# Editing a nanobody against a Treponema [2Fe-2S]-binding protein

The starting design was a nanobody set against a [2Fe-2S]-binding domain-containing protein from Treponema. All structures and binding effects here were computed, not measured.

Target: MRIPLKINHKSVTVDCEPDSTLASVLRGLKLFSVKDGCTDGFCGSSTVLLDDKPVPSCLIPVSAVKDRSIVTLEYFMQSDSYADIAQAFEKNGIKLCGFCDAGRIFAAKEIIELNQRPDKKMITELLRTFSCPCTEDESLVKGIIAAADIRRKRLGNRYGLR

Starting nanobody, numbered sequentially like the target: QVQLQESGGGLVQAGGSLRLSCAASRSIDDITVLNWYRQPPGMQRELVATIVNGEIPLYADSVKGRFTISRDRARNTVYLQMNSLKPEDTGVYYCNAIIWDRSRRRYVSYWGQGTQVTVSS

This is the structural model for those sequences.
Amino acid sequence: MRIPLKINHKSVTVDCEPDSTLASVLRGLKLFSVKDGCTDGFCGSSTVLLDDKPVPSCLIPVSAVKDRSIVTLEYFMQSDSYADIAQAFEKNGIKLCGFCDAGRIFAAKEIIELNQRPDKKMITELLRTFSCPCTEDESLVKGIIAAADIRRKRLGNRYGLR
Amino acid sequence: QVQLQESGGGLVQAGGSLRLSCAASRSIDDITVLNWYRQPPGMQRELVATIVNGEIPLYADSVKGRFTISRDRARNTVYLQMNSLKPEDTGVYYCNAIIWDRSRRRYVSYWGQGTQVTVSS
């Protein structure tokens, strides 16, 4: 079957089997930031943005996302938001293991864009929705708080706010 | 173990409405992806609607604008509201839930037994 969608802001049509997952299609397009960890319980490793919302692409039928916008880490890594998160994670000793990176980064993105000053309780509750070992690390909470601070300062400087 | 029970099917005339229910034996907040599928007579099962993270509804082209997926947390139930029904909507409707299983440390897919929808002209 042929499914039109937008991947990293480029219109593509994918030819796939009816039972293909979004993750398998994205990996077939050489978007290797998407890891296929669902059978091993690492569905956070398959996280992408679906219309700007983090979703586990290994659990989503590709036919369900016809005409939708998908962003992978390859594209997101070029953004200011990624730079804020990466800096915060580095300063707080959060190791990007090469397998769970998308899950951690996109969870952080979601939280800091919705909450200028997220606290530990809020972050812990939001991370639970990802249901993945990648997001169970207590140090991730500190990294997300720091990422929110870095983002807030960057946006304040750009608009003259402090 | 999670049990899913569909209900709300039946016979309805074209242009009518039905609301399907998928009642879960545990909190629907644990469901990462819930799908509604249908199997028309003599045809393969096809995706109808999906809700991702309880927030993002996605629909097949054939049902967009007519069907709405929603949740009731208090009743642990996911609904499929089906309006402007057509004879081609006839089939067995299944809910499918994908839930994190902490003891197995993996996602597990659960299926209901199905509910018959028949749309007469």
């Amino acid at each position: 079957m042929r499914i039109p969608l937008k991947i990293n802001h480029k219109s593509v049509t994918v030819d796939c089997e009816p039972d293909s997952t979004l993750a398998s299609v994205l990996r077939g397009l050489k978007l290797f930031s998407v890891k296929d960890g669902c059978t091993d319980g690492f569905c956070g490793s398959s996280t992408v943005l679906l219309d700007d919302k983090p979703v586990p692409s290994c659990l989503i039928p590709v036919s369900a996302v016809k005409d939708r916008s998908i962003v992978t880490l390859e594209y997101f890594m070029q953004s200011d938001s990624y730079a804020d998160i990466a800096q915060a994670f580095e300063k707080n000793g959060i190791k990007l293991c090469g397998f769970c990176d998308a899950g951690r980064i996109f969870a952080a993105k979601e939280i800091i864009e919705l909450n200028q000053r997220p606290d530990k309780k809020m972050i812990t509750e939001l991370l639970r929705t990802f249901s993945c070992p990648c997001t169970e690390d207590e140090s991730l909470v500190k990294g997300i708080i720091a990422a929110a601070d870095i983002r807030r300062k960057r946006l304040g400087n750009r608009y003259g706010l402090r | 173990q999670v049990q899913l029970q569909e209900s709300g099917g039946g016979l309805v005339q074209a242009g009518g409405s039905l609301r399907l229910s998928c009642a879960a034996s545990r909190s629907i907040d644990d469901i990462t992806v819930l799908n509604w599928y249908r199997q028309p007579p003599g045809m393969q099962r096809e995706l109808v609607a999906t809700i991702v993270n309880g927030e993002i509804p996605l629909y097949a082209d054939s049902v967009k604008g007519r069907f709405t997926i929603s949740r009731d947390r208090a009743r642990n139930t996911v609904y499929l509201q089906m309006n402007s029904l057509k004879p081609e909507d006839t089939g067995v409707y299944y809910c499918n839930a994908i839930i994190w299983d902490r003891s197995r440390r993996r996602y597990v897919s659960y299926w209901g037994q199905g509910t018959q929808v028949t749309v007469s002209s």

The binder's T32, V33, I98 and Y107 gathered around target L59. In CDR2, V52 lay against target V55 and I60, and L58 against target L50, A64 and R68. Framework L47 covered target P61 and A64, while framework D61 formed a salt bridge with target K66. This design was the first template, and each round edited the template current at the time.

## Round 1

After V to F at position 52, I to L at 56 and Y to R at 107, predicted affinity was lower. The variant could not be placed reliably, so the cause was unclear, though all three original residues had touched the target.

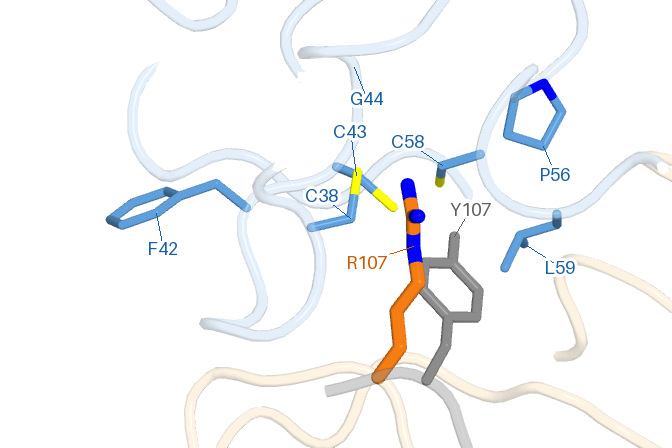
Y to R at 107 near target C43 and L59, with the old side chain gray, the new one orange and target residues blue. In every panel, a dashed line is a polar contact in that particular model; the discussion ignores those that don't recur across predictions.

## Round 2

The variant with N to E at position 35, L to I at 58 and Y to L at 107 was predicted to bind less favorably than the template. Its placement was uncertain. Binder N35 had only grazed target P61, so the better-engaged L58 and Y107 were likelier losses.

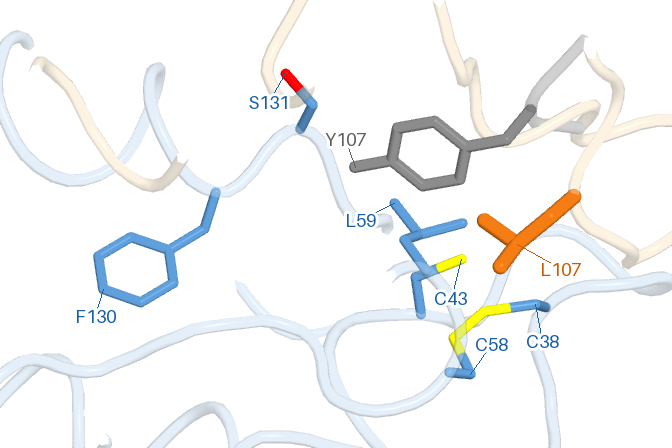
Y to L at 107, laid onto the earlier pose, near target C43, L59 and S131.

## Round 3

Placing T to F at position 50 and N to Q at 53 in the template shifted predicted binding unfavorably. Both CDR2 residues had only brushed the target. Larger replacements may have crowded it, but no dependable pose emerged to show this.

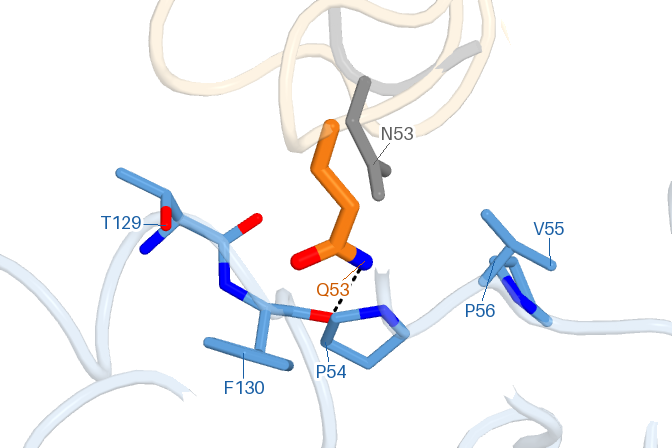
N to Q at 53 beside target P54, P56 and T129.

## Round 4

After E to R at position 55 and W to N at 100, predicted affinity was higher, and this variant became the template. Binder E55 had made no lasting contact, whereas R55 formed a salt bridge with target E110, a plausible benefit of reversing the charge. In CDR3, N100 traded tryptophan's contacts with target G41 and P133 for target C43, and Y107 lost its hydrogen bond to the target S131 backbone.

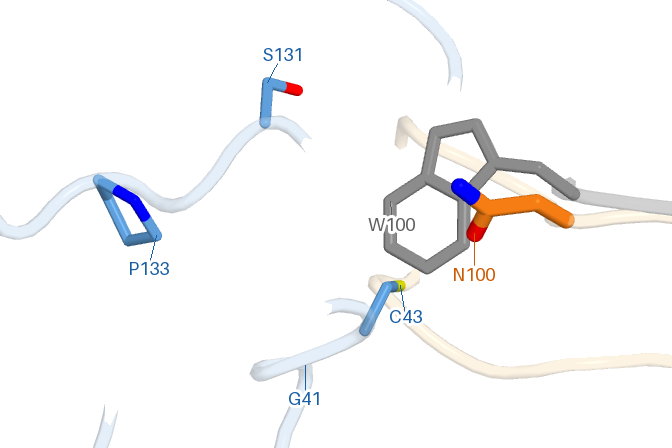
W to N at 100 among target G41, C43 and P133.

## Round 5

With P to I at position 57 and L to K at 58, the variant was computed to bind far less favorably than the template. No pose was trustworthy, but lysine would have brought a charge to the nonpolar patch of target L50 and A64.

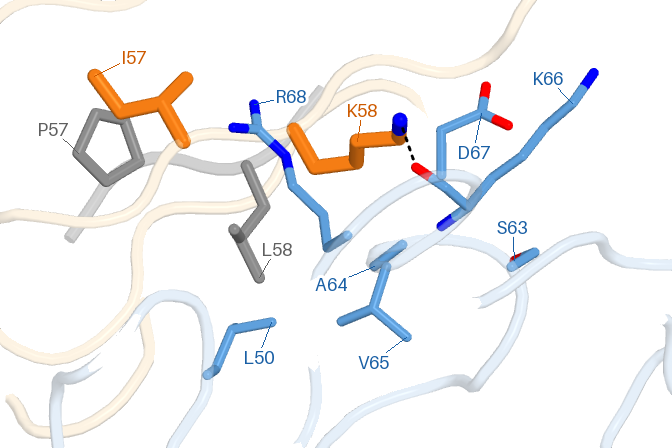
L to K at 58 and P to I at 57 near target L50, A64 and R68.

## Round 6

L to G at position 58 and Y to N at 107 moved computed binding unfavorably. Glycine left target L50 and only skimmed A64. Asparagine abandoned the target's L59 and nearby cysteines to hydrogen-bond with its D40 backbone. The new polar contacts apparently could not repay the lost packing.

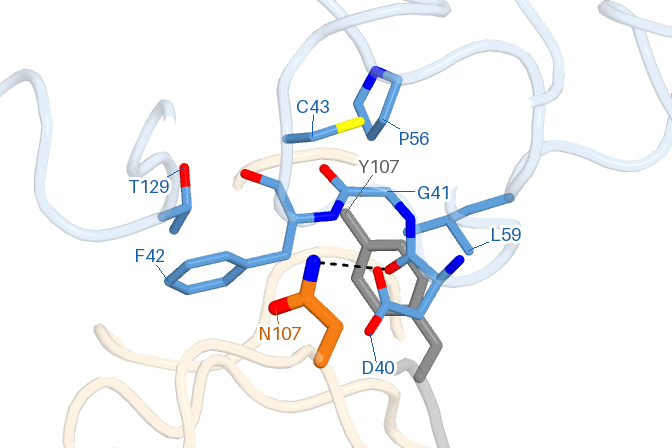
Y to N at 107 near target D40, F42 and L59.

## Round 7

After I to V at position 56 and L to S at 58, predicted affinity was far lower. The complex was too uncertain to interpret, although both edits trimmed hydrophobic side chains that had rested on target K53, L50 and A64.

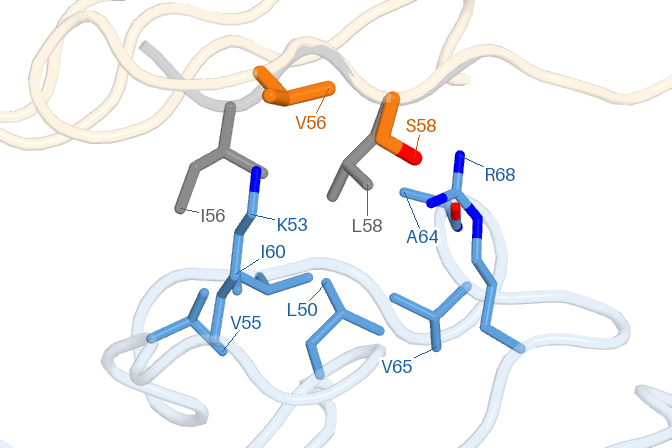
L to S at 58 and I to V at 56, laid onto the earlier pose, near target L50, K53 and A64.

## Round 8

In simulations, the variant with R to V at position 55 and Y to W at 59 was predicted to bind less favorably than the template. Valine gave up the salt bridge to target E110, the likely cost, since neither aromatic at binder position 59 held a steady contact.

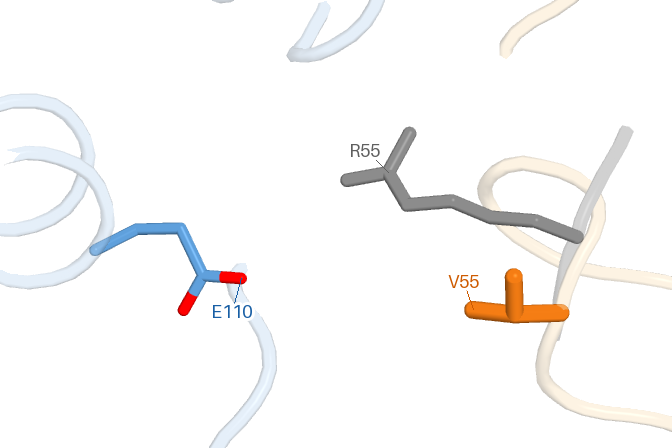
R to V at 55 beside target E110.

## Round 9

N to R at position 53 and I to D at 98 shifted predicted binding favorably, and both were carried forward. Where asparagine had merely grazed the target, arginine formed a salt bridge with its E110, hydrogen-bonded to T129 and the P54 backbone, and lay against F130. A long side chain with a charged tip seemed to suit this mixed surface. Binder D98 stayed against target L59. Elsewhere, binder R102 paired with target E136, and Y107 regained its bond to target S131.

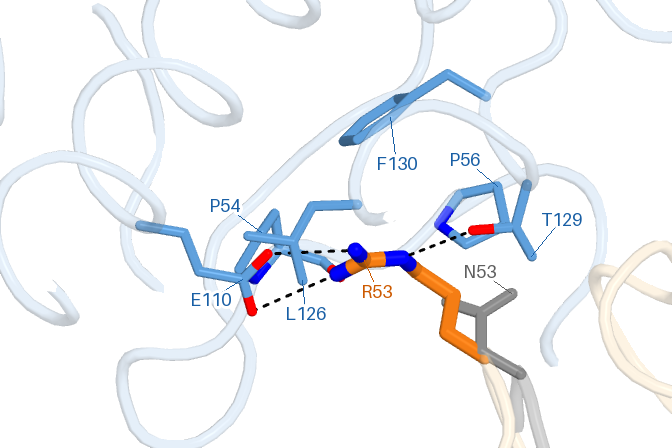
N to R at 53 among target P54, E110, T129 and F130.

## Round 10

After D to Y at position 98 and Y to W at 107, computed affinity was lower. Both new rings touched target L59, but tryptophan lacked tyrosine's hydrogen bond to the target S131 backbone, and binder P57 lost its backbone bond to target R68. Extra aromatic bulk did not appear to compensate.

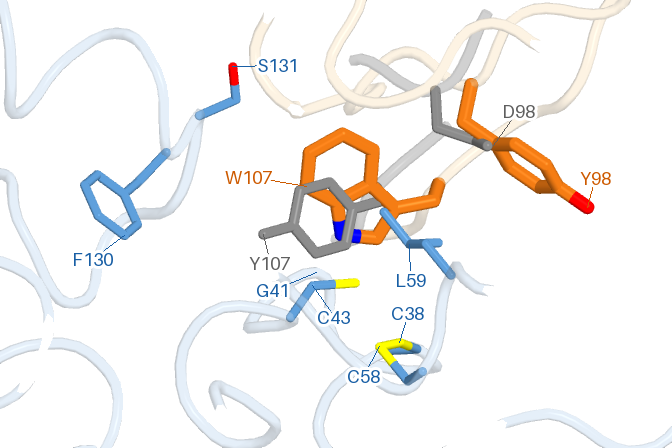
Y to W at 107 and D to Y at 98 near target C38, L59 and S131.

## Round 11

The variant with S to P at position 27, D to Q at 29 and R to Y at 55 was predicted to bind more favorably and became the template. Binder Y55 replaced the salt bridge to target E110 with a hydrogen bond and leaned on target K53; with binder R53 already paired to E110, a second positive charge may have been dispensable. In CDR1, Q29 removed a like charge near target E125, while P27 made no stable contact. The credit could not be divided.

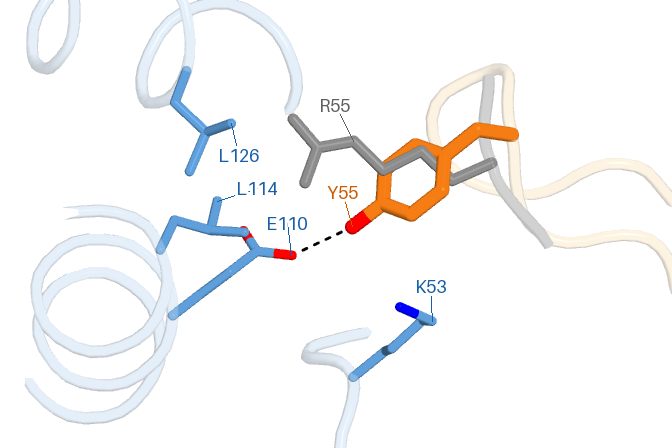
R to Y at 55 near target K53 and E110.

## Round 12

D to E at position 30 and Y to W at 107 shifted predicted binding very unfavorably. Binder D30 had hardly touched the target, and E30 held no steady contact. Tryptophan still met target L59 but lost tyrosine's hydrogen bonds to the target C38 and S131 backbones, making it the stronger suspect.

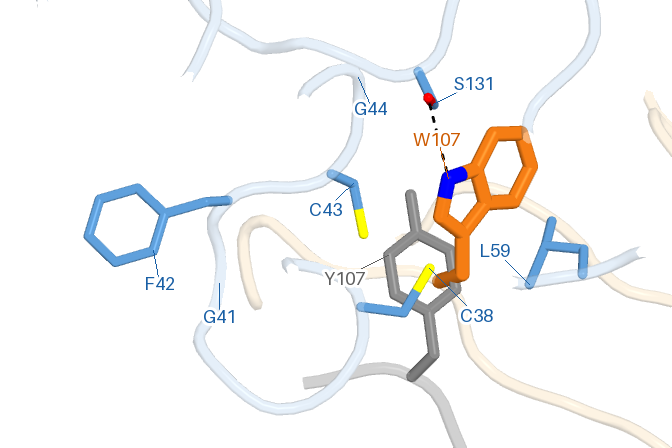
Y to W at 107 among target C38, L59 and S131.

## Round 13

After D to N at position 98 and Y to P at 107, predicted affinity was lower. Binder N98 gained a hydrogen bond to the target L59 backbone, but proline kept only a contact with target C38, and binder R105 lost its backbone bond to target G41. Without the tyrosine, CDR3 probably sat less securely.

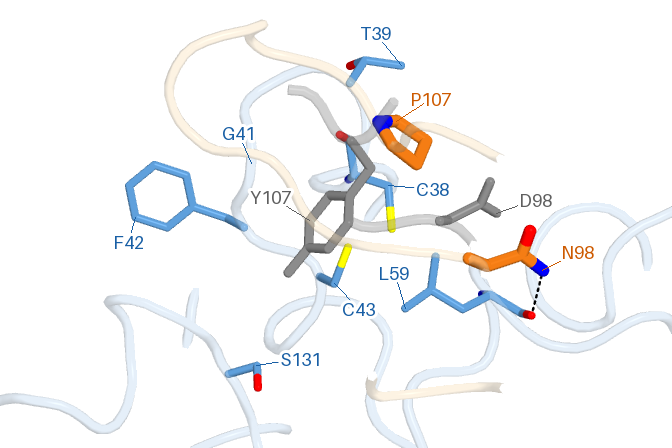
Y to P at 107 and D to N at 98 near target C38, G41 and L59.

## Round 14

With L to Y at position 58 and Y to K at 107, modelled binding was far less favorable than the template's. Both edits altered well-packed positions, and no reliable arrangement was found to separate their effects.

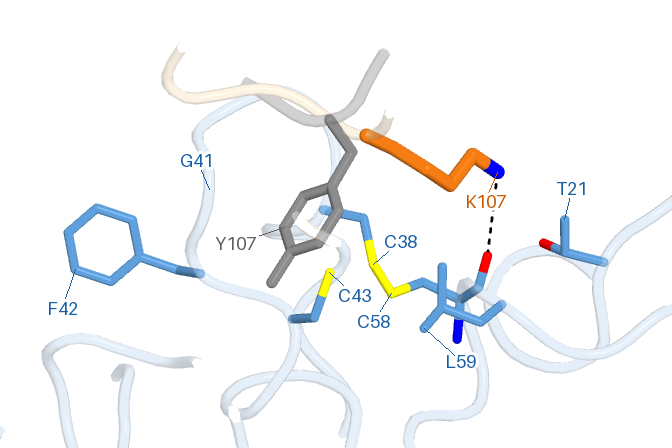
Y to K at 107 near target C38, C43 and L59.

## Round 15

V to I at position 52, R to F at 53 and R to T at 106 shifted computed binding unfavorably. Binder I52 kept valine's partners, and T106 gained a hydrogen bond to the target C38 backbone. Phenylalanine settled against target P56 and F130 but lost arginine's salt bridge and hydrogen bonds, while binder Y55 also let go of target E110. Losing that polar network was the likeliest cause.

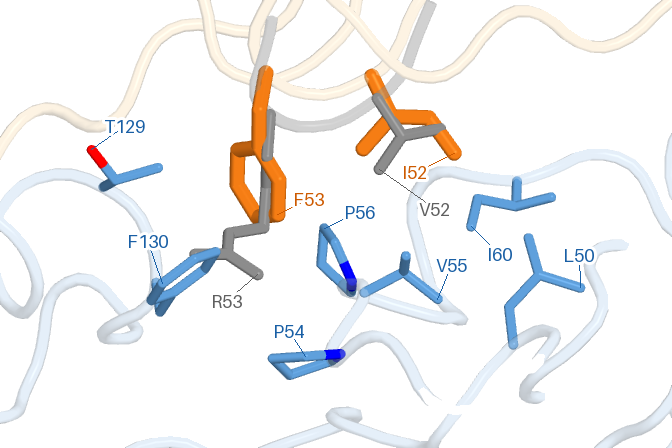
R to F at 53 and V to I at 52 near target V55, I60 and F130.

## Round 16

After V to P at position 52, R to V at 105 and Y to D at 107, predicted affinity was far lower. The pose was unresolved, but the edits struck both the CDR2 packing and the CDR3 residues bonded to target C38 and G41.

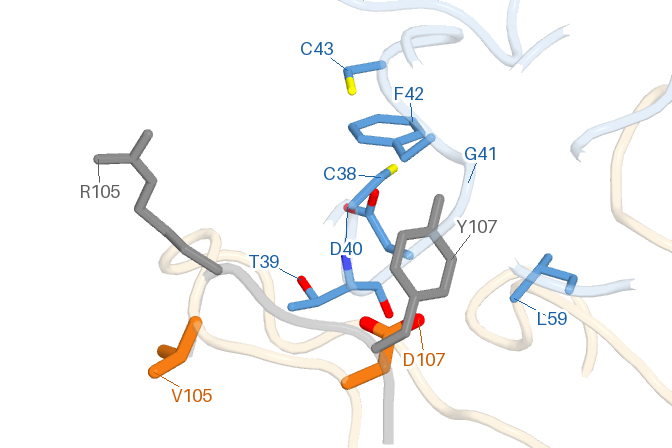
Y to D at 107 and R to V at 105 near target C38, G41 and L59.

## Round 17

The variant with L to P at position 58, D to V at 98 and Y to Q at 107 was predicted to bind far less favorably than the template. No credible pose explained this, though losing binder L58 and Y107 had accompanied earlier declines.

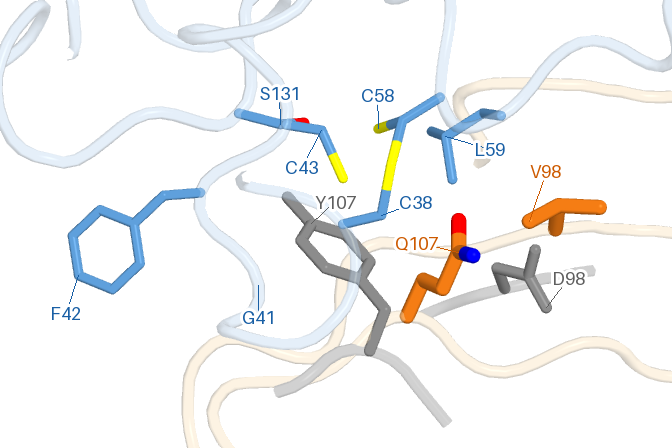
Y to Q at 107 and D to V at 98 near target C43, L59 and S131.

## The resulting design

The best design was the round 11 template, with a confidently modelled interface and predicted binding far better than the start's. It carried P27, Q29, R53, Y55, D98 and N100.

Final sequence: QVQLQESGGGLVQAGGSLRLSCAASRPIQDITVLNWYRQPPGMQRELVATIVRGYIPLYADSVKGRFTISRDRARNTVYLQMNSLKPEDTGVYYCNADINDRSRRRYVSYWGQGTQVTVSS

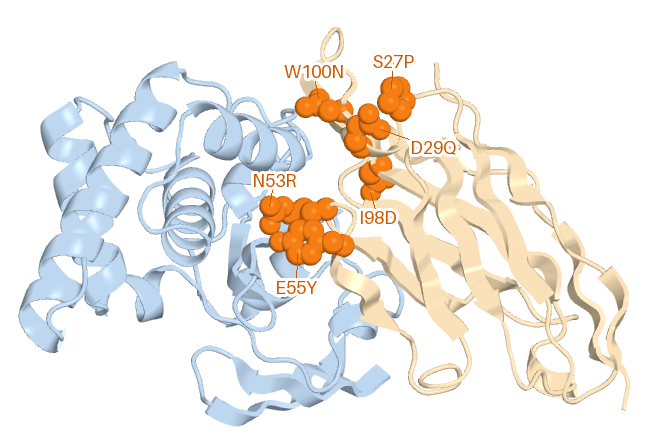
The final complex, with the target pale blue, the binder pale orange and side chains that differ from the start as orange spheres.

## What this target wants

The predictions favored tyrosine at binder position 107, covering target L59 and C43 while bonding to the C38 and S131 backbones. They also favored leucine at 58 against target L50 and A64, and a compact valine at 52 against target V55 and I60. Every variant replacing one of these fared worse, although each carried other edits too.

Around target E110, the models preferred arginine at binder position 53 and a long hydrogen-bond donor at 55, ultimately tyrosine. Small polar residues at 98 and 100 were compatible with better predicted binding, and binder D61 and R102 supplied salt bridges to target K66 and E136. The predictions argued against nonpolar replacements for the residues reaching E110, against shrinking or charging position 58, and against treating tryptophan as a stand-in for Y107.